Biochemist: The target is a DUF1697 domain-containing protein from Bacteroidota, and the binder is a 67-residue minibinder.
Target sequence: MADLKKLCESLGLKNVQTYIQSGNLIFELEQPEPISVLEARLQKAFSEAFGFGIPVLIRTAAEWADSIAKNPFLNEEHLDIDRLHLTCLKELPSPDLLEKIKTFQYLPDRFEIVGRDVFIFCAAGYGTSKLVNSFFESKLKTQATTRNWKTVMQLNEMIMNK
Starting binder sequence: VNPDELETEEEYLEAMREARARGDGALVARVYFDAIYKFGEPSREIRELWLEEARRYSNVRVAVLRF

Predicted starting complex, target first:
Amino acid sequence: MADLKKLCESLGLKNVQTYIQSGNLIFELEQPEPISVLEARLQKAFSEAFGFGIPVLIRTAAEWADSIAKNPFLNEEHLDIDRLHLTCLKELPSPDLLEKIKTFQYLPDRFEIVGRDVFIFCAAGYGTSKLVNSFFESKLKTQATTRNWKTVMQLNEMIMNK
Amino acid sequence: VNPDELETEEEYLEAMREARARGDGALVARVYFDAIYKFGEPSREIRELWLEEARRYSNVRVAVLRF
């Protein structure tokens, strides 16, 4: 990920940190920039640099912390947090799509949608679940990116250590 | 402070104040998230203190790429 960090720095992003090979970045902006503009700018630059389309989803520090706070599965006693995942949605899904997606049931695996966040519990682990990134992209008709809960929490810790 | 030892919303709020005063943002966040777990909806005072702490990171962004 050293090449990704260098590319980010060339784009004017400050204090860039990367985390693991899945493409997680934490950085600072010197000048305010609307999130959608920043997403488009980075997506263009990364796609050109790597030679294929790379969706970029960006959240503020406050939004990331808020997403962690809103996870409804954290209110369940004895739930194994190693079975939790977060799917970040680029766009807010329409109410019709939210209603329709609820008809898909893959128990014991569960999901809950709050705003642009899909909280996922995979009872037997993510690798065997039907609740994968492409499922939510297809049903909710928006780009999405999924991370395990350990990664979500580590990114928050890195944010708070800035 | 150990968040497992906190019981009341006032105790959570005070722990957040102490962590914030020491510049320990990770502990502030940990106590805040534990309060949500314990109470569901934290009090206005707890939420406002978290928002105040979050201002320190107003220029920080997290990006998740789909490779």
The structures and the binding effects we discuss all come from computer modelling, not from laboratory measurement. The first step makes the edit Y57H, in the loop just before the binder's strand. How does histidine compare with tyrosine there?

Structural biologist: It is a large predicted gain, so Y57H is carried forward into the parent sequence. In the starting model, Y57 rests against the target's M160 and its side chain hydrogen-bonds to that residue's backbone. H57 keeps both contacts and adds a side-chain hydrogen bond to the backbone of the target's I159. A likely reason is that a smaller, polar ring suits a spot where target backbone is within reach.

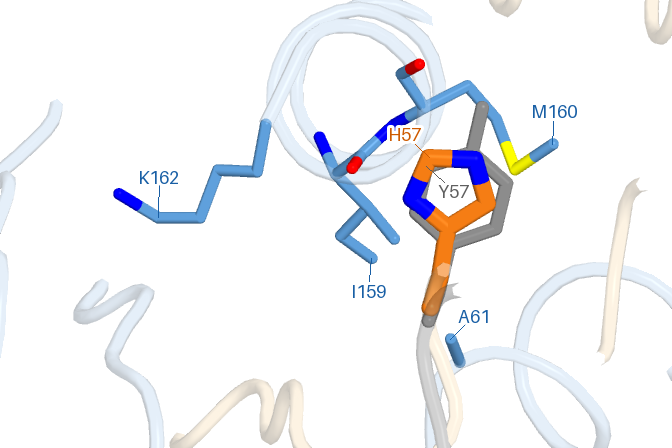
Close-up of Y57H, with the old side chain gray, the new one orange and the target's A61, I159, M160 and K162 blue. The close-ups each come from a single predicted structure, whose polar contacts are dashed; the text counts only contacts that most of the models share.

Biochemist: The next step is A26D, on the binder's second helix. It swaps a small neutral residue for a negatively charged one. What happens?

Structural biologist: The edit is predicted to be strongly deleterious, and the parent sequence keeps A26. The alanine lies against the target's E157, and its backbone hydrogen-bonds to the target's N161. D26 retains both contacts, but now an acid sits beside an acid. Repulsion between D26 and E157 is the probable cause. Elsewhere, H57 loses its hydrogen bond to the backbone of M160.

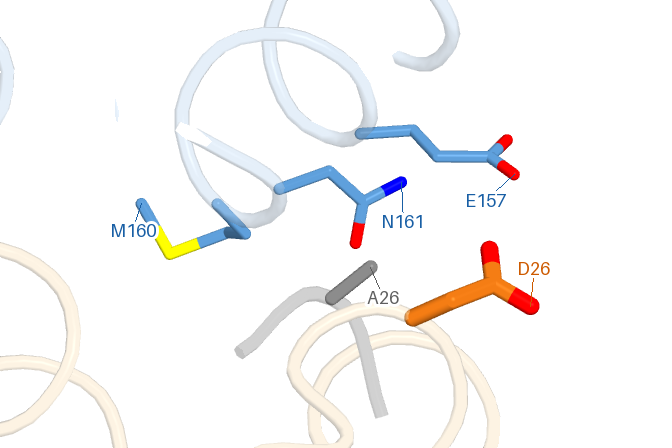
Close-up of A26D, with the target's E157, M160 and N161.

Biochemist: Further along the same helix, F33L replaces an aromatic side chain with a smaller aliphatic one. Does the helix tolerate that?

Structural biologist: No, F33L underperforms the parent sequence by a wide margin in silico, and F33 stays. The phenylalanine reaches the target's A65, I68, A69, M153 and N156, whereas L33 touches only M153. The modelled loss fits a side chain too small to cover the same surface. The binder's V60 also loses its backbone pairing with the target's A61, so the damage may not be purely local.

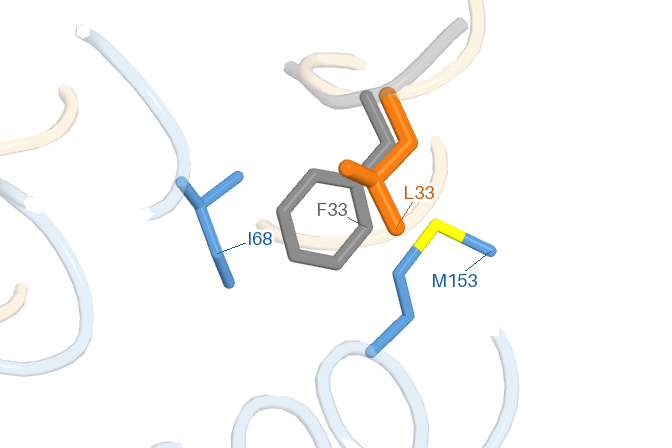
Close-up of F33L, with the old binder laid onto the new pose and the target's I68 and M153 drawn.

Biochemist: W50F is on the third helix, and it trades a large aromatic side chain for a smaller one. How does it fare?

Structural biologist: W50F outperforms the parent sequence in silico, and by a large margin, so it joins Y57H in the parent. W50 touches the target's A65 and M160. F50 holds both and also meets I68 and N156. The smaller ring may simply fit this mostly nonpolar site better, since it makes more contacts with less bulk. Neighboring contacts on the second helix also shift, with R30 now lying against the target's E157.

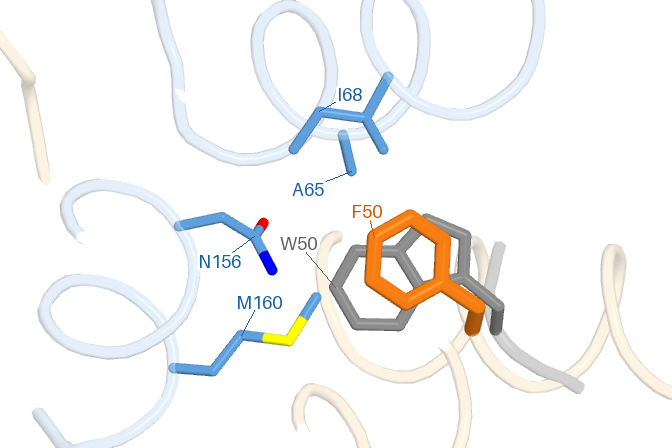
Close-up of W50F, with the old binder laid onto the new pose and the target's A65, I68, N156 and M160 drawn.

Biochemist: Now position 33 again, this time in the parent that carries H57 and F50. F33R puts a long, positively charged side chain where the phenylalanine was. What is the prediction?

Structural biologist: F33R is predicted to be beneficial, a plain gain though not as large as the previous one, and it is carried forward. F33 contacts the target's I68, M153 and N156 in this parent. R33 keeps only M153 but forms a salt bridge with E157. That charge pair plausibly repays the lost contacts, which leucine had no means of doing. Nearby, the binder's A29 gains contacts with N156 and M160, and Y32 gains one with I68.

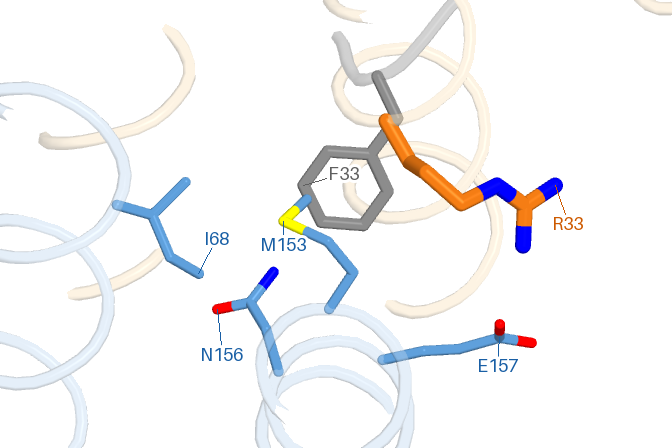
Close-up of F33R, with the target's I68, M153, N156 and E157.

Biochemist: At the other end of the interface, R66V removes a positive charge from the loop that follows the binder's strand. Does the charge matter?

Structural biologist: Apparently not much, because R66V is predicted to be neutral and the parent sequence keeps R66. The arginine makes a salt bridge with the target's E137, lies against P55 and pairs with P55 through its backbone. V66 gives up the salt bridge, keeps both contacts with P55 and adds one with T145. The retained backbone pairing may be worth more here than the charge.

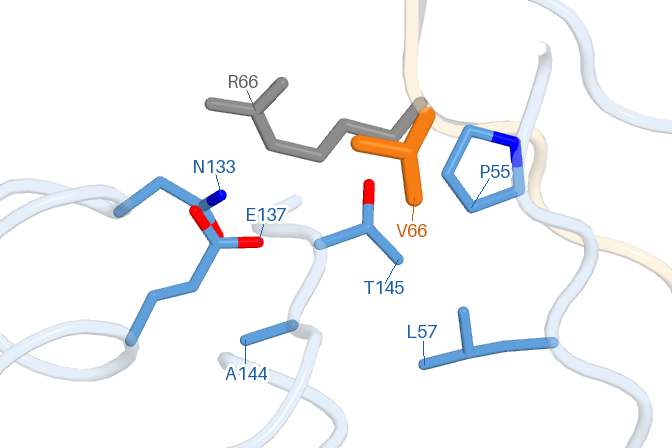
Close-up of R66V, with the target's P55, L57, N133, E137, A144 and T145.

Biochemist: I36R returns to the second helix, one turn on from R33. It replaces a greasy side chain with a charged one. Is that a problem?

Structural biologist: It is predicted to be harmless, but it brings no gain, so I36 stays. I36 sits against the target's L74, I81 and M153. R36 keeps L74, and its side chain hydrogen-bonds to the backbone of A69 and N71 and to N75. Against that, R33 loses its salt bridge with E157. The new polar contacts and the lost ones may roughly cancel.

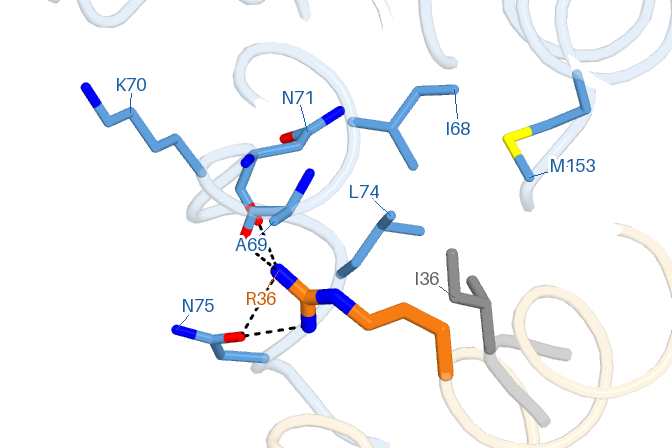
Close-up of I36R, with the target's I68, A69, K70, N71, L74, N75 and M153.

Biochemist: F50E puts an acid on the third helix, at the position where phenylalanine replaced tryptophan. What does the model make of it?

Structural biologist: F50E is predicted to be harmful, a clear loss, and F50 is retained. F50 covers the target's A65, I68, N156 and M160. E50 exchanges all of that for a single hydrogen bond to N156. The inference is that a charged side chain is a poor match for a site lined largely by nonpolar residues.

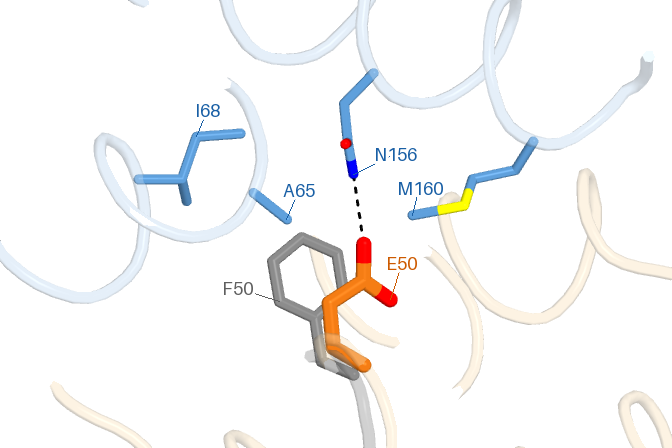
Close-up of F50E, with the target's A65, I68, N156 and M160.

Biochemist: F67R changes the binder's final residue from aromatic to positively charged. Does the end of the chain care?

Structural biologist: The model sees no real difference, so the parent sequence keeps F67. F67 lies against the target's S22, G23 and I54, while R67 has only slight contact with I20 and G23. Losing that much contact at no predicted cost suggests that the chain end contributes little.

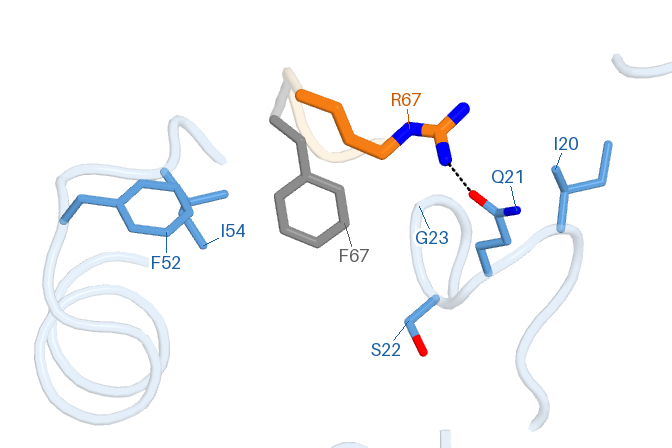
Close-up of F67R, with the target's I20, Q21, S22, G23, F52 and I54.

Biochemist: N59V is in the loop leading into the strand. It gives up a polar side chain for a nonpolar one of modest size. Does affinity hold up in the model?

Structural biologist: Yes, predicted affinity is essentially unchanged, and N59 stays. N59 hydrogen-bonds to the target's E28, rests against it and pairs backbone to backbone with L29. V59 loses only the hydrogen bond to E28. That bond therefore seems to add little, perhaps because the backbone pairing holds this stretch in place without it.

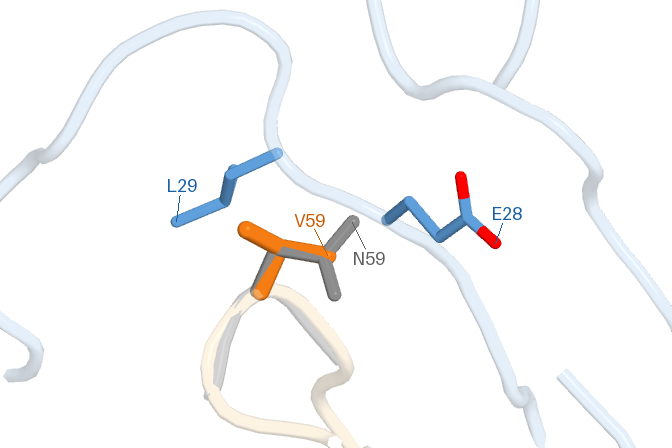
Close-up of N59V, with the target's E28 and L29.

Biochemist: L65I is a subtle edit in the binder's strand, the same atoms in a different branching. Is it noticeable?

Structural biologist: Hardly; it is predicted to be neutral, and L65 remains. L65 reaches the target's G23, L25, F46, I54 and V56. Its backbone pairs with G23 and also hydrogen-bonds to R147. I65 loses I54 and keeps everything else. With size and greasiness nearly the same, a flat result is unsurprising.

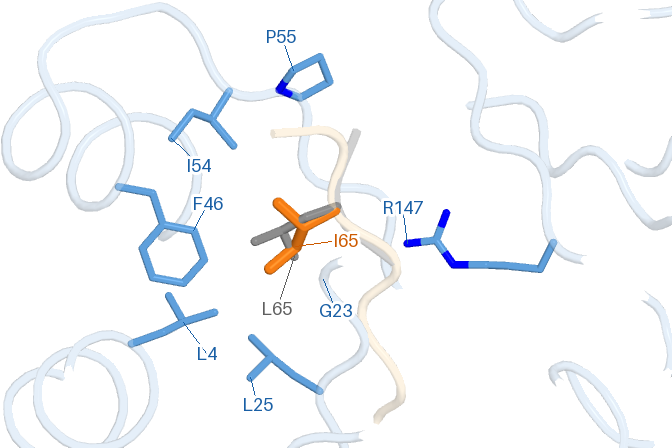
Close-up of L65I, with the target's L4, G23, L25, F46, I54, P55 and R147.

Biochemist: N59T revisits the loop before the strand, with a smaller side chain that is still polar. How does it compare with asparagine?

Structural biologist: It performs on a par with the parent sequence in silico, so N59 is kept. T59 preserves the hydrogen bond to the target's E28 and the backbone pairing with L29, but no longer rests against E28. Valine did the reverse, keeping that contact and losing the hydrogen bond. Since neither change registers, the side chain at 59 looks loosely constrained. H57 also loses its hydrogen bond to the backbone of M160 in this model, again without a predicted penalty.

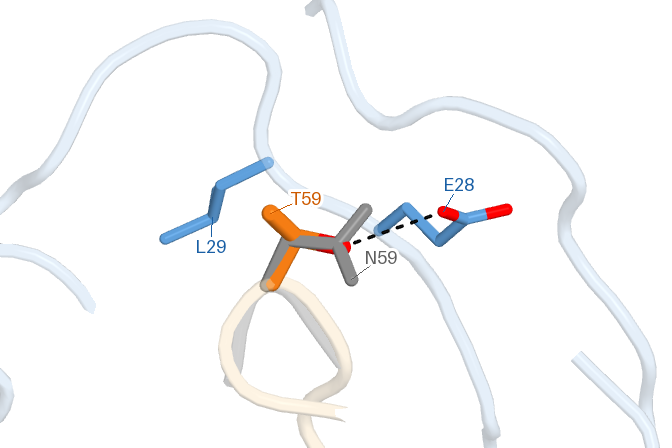
Close-up of N59T, with the target's E28 and L29.

Biochemist: E41K reverses a charge in the loop after the second helix. Does the target notice the flip?

Structural biologist: The prediction is no change, and E41 stays. Both E41 and K41 pair through the backbone with the target's L74, touch that residue and hydrogen-bond to N75. N75 is polar but uncharged, so it may accommodate either sign of charge.

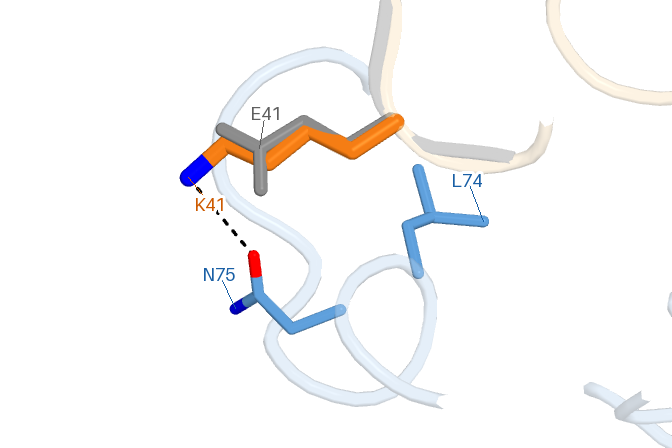
Close-up of E41K, with the target's L74 and N75.

Biochemist: Next door, G40Y puts a bulky aromatic side chain where there was none. Does the extra surface help?

Structural biologist: It is predicted to be neutral, despite appearances, and G40 is retained. G40 only grazes the target's L74. Y40 touches E76, E77, H78, L79 and I81, and its side chain hydrogen-bonds to the backbone of H78 and L79. However, E41 loses its backbone pairing and its contact with L74, and I36 loses I81. The new contacts may do no more than pay for the displaced ones.

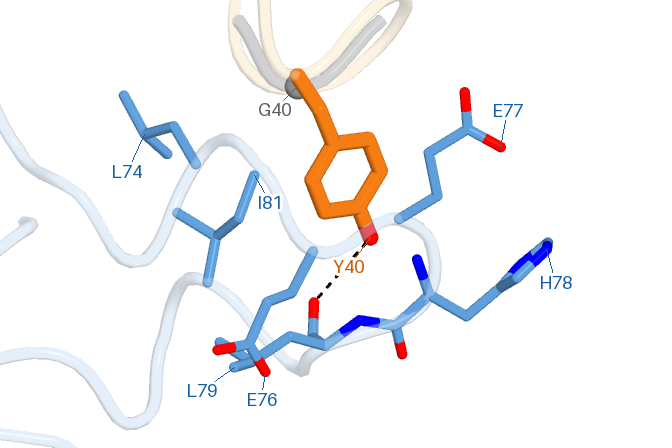
Close-up of G40Y, with the target's L74, E76, E77, H78, L79 and I81.

Biochemist: E41R tries the other long, positively charged side chain at position 41. Does its greater reach change the picture?

Structural biologist: Not in the prediction, which again comes out level with the parent sequence, so E41 is kept. R41 holds the backbone pairing with the target's L74 and the hydrogen bond to N75, then adds side-chain hydrogen bonds to the backbone of A69 and N71. The contacts alone don't explain why these additions bring no predicted benefit.

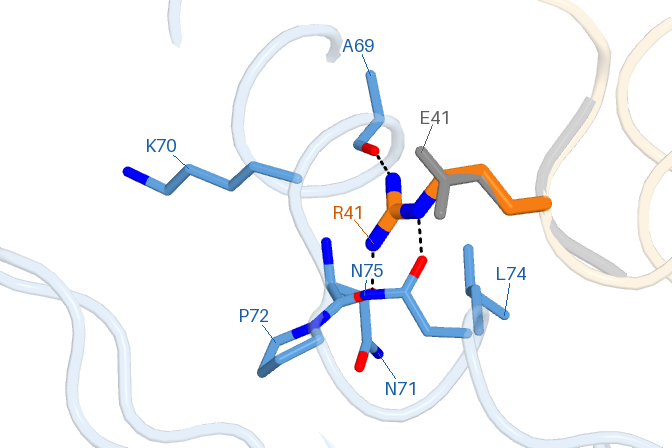
Close-up of E41R, with the target's A69, K70, N71, P72, L74 and N75.

Biochemist: L65Q is a bolder edit in the strand than isoleucine was, since it makes a greasy side chain polar. Is there a price?

Structural biologist: None that the model detects: L65Q is predicted to be neutral, and L65 stays. Q65 loses the target's F46 and I54 but gains a side-chain hydrogen bond to the backbone of S22. Its own backbone still pairs with G23 and hydrogen-bonds to R147. Those unchanged backbone links may explain the tolerance.

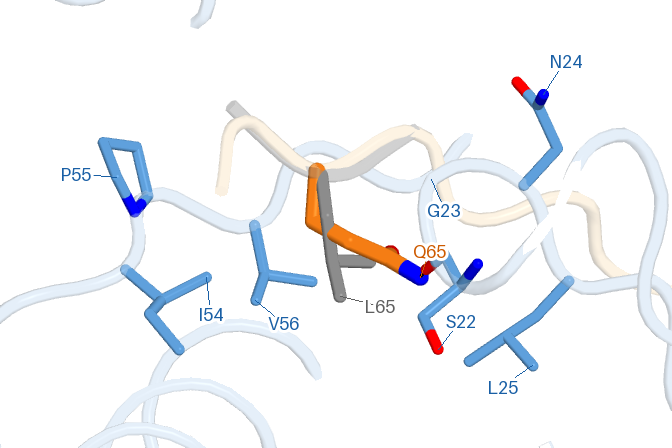
Close-up of L65Q, with the target's S22, G23, N24, L25, I54, P55 and V56.

Biochemist: V62T, in the middle of the strand, swaps a methyl group for a hydroxyl at almost the same size. What follows?

Structural biologist: The model predicts neither benefit nor harm, and V62 is retained. V62 touches the target's I26, R59, W64 and I159, and pairs with R59 through its backbone. T62 loses I26 but gains a side-chain hydrogen bond to the backbone of L25, with the pairing intact. Similar size probably keeps the fit much the same.

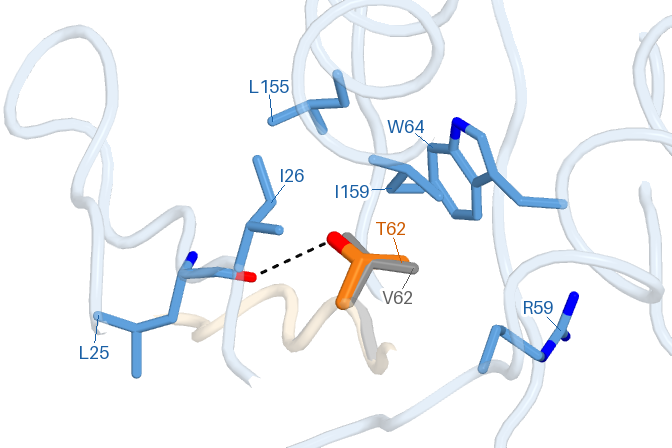
Close-up of V62T, with the target's L25, I26, R59, W64, L155 and I159.

Biochemist: L65V shortens the side chain at position 65 while keeping it nonpolar. Does the strand miss the lost carbon?

Structural biologist: Seemingly not, as the edit is predicted to be neutral and L65 is kept. V65 gives up the target's L25 and I54 and holds G23, F46 and V56. As with isoleucine and glutamine, the backbone bonds to G23 and R147 survive, which may be why this position is so forgiving.

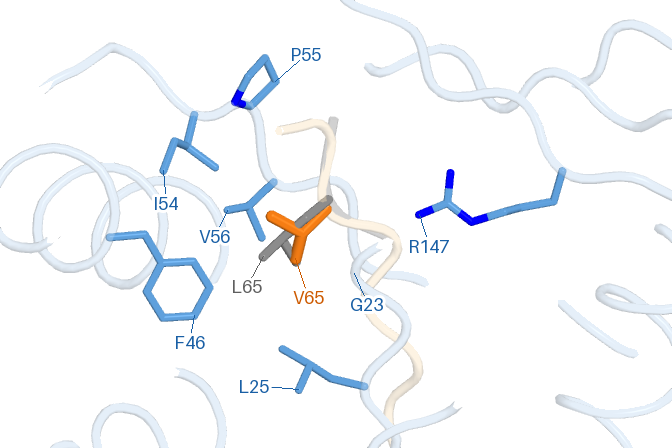
Close-up of L65V, with the target's G23, L25, F46, I54, P55, V56 and R147.

Biochemist: R61A cuts a long charged side chain in the strand back to a single methyl group. How much is lost?

Structural biologist: Contacts are lost, but predicted affinity is not; the edit rates as neutral and R61 remains. R61 lies along the target's F27, L29, I58 and T60, while A61 touches only F27. The backbone pairing with F27 persists, and R61 forms no salt bridge in the model, so trimming it removes no charge pair.

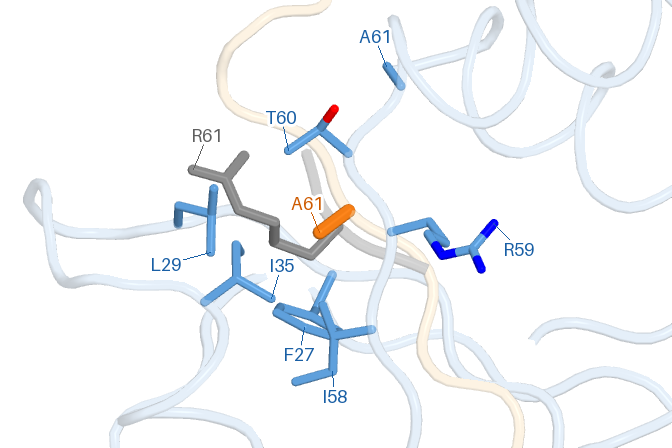
Close-up of R61A, with the target's F27, L29, I35, I58, R59, T60 and A61.

Biochemist: Which sequence stands at the end, and how does it compare with the start?

Structural biologist: The best design carries Y57H, W50F and F33R together, and is predicted to be a large improvement on the starting sequence.
Final binder sequence: VNPDELETEEEYLEAMREARARGDGALVARVYRDAIYKFGEPSREIRELFLEEARRHSNVRVAVLRF

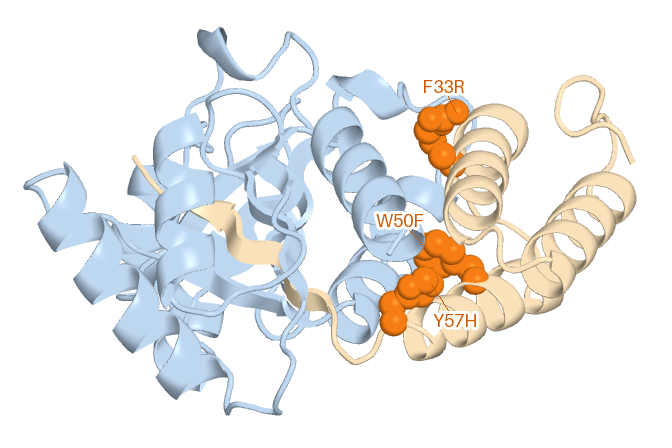
The whole final complex, with the target pale blue, the binder pale orange and the side chains that differ from the start shown as orange spheres.

Biochemist: What, then, does this target want from a binder?

Structural biologist: The predictions favor care on the two helices and at position 57, and allow freedom along the strand. At 50, they favor a phenylalanine against the target's A65, I68, N156 and M160; tryptophan is predicted to be worse, and so is glutamate. At 57, histidine is preferred to tyrosine, with its side chain bonding to target backbone near M160.

Around the target's E157, charge appears to matter. Position 33 favors arginine, which can form a salt bridge there, while position 26 is better small and neutral than acidic. Leucine at 33 is best avoided, though it was tried while tryptophan still occupied 50, so it was never compared directly with arginine.

The strand and its flanking residues pair by backbone with the target's G23, L25, F27, L29, P55, L57 and R59. At 59, 61, 62, 65 and 66, every edit keeps its own pairing and is predicted to be neutral. That hints that the backbone carries much of this region, although no edit breaks a pairing there to test the idea. Side chains at these positions, and at 36, 40, 41 and 67, can probably be chosen for other needs, such as solubility, but only the replacements described here have been examined, and each one singly.

The broader lesson is that more contacts don't guarantee a better prediction. Y40 and R41 add several for no gain, whereas R33 touches fewer residues than phenylalanine and still comes out ahead. What the predictions reward is chemistry matched to the site: an aromatic ring of the right size on a mostly nonpolar patch, a positive charge near E157, and no acid in either place.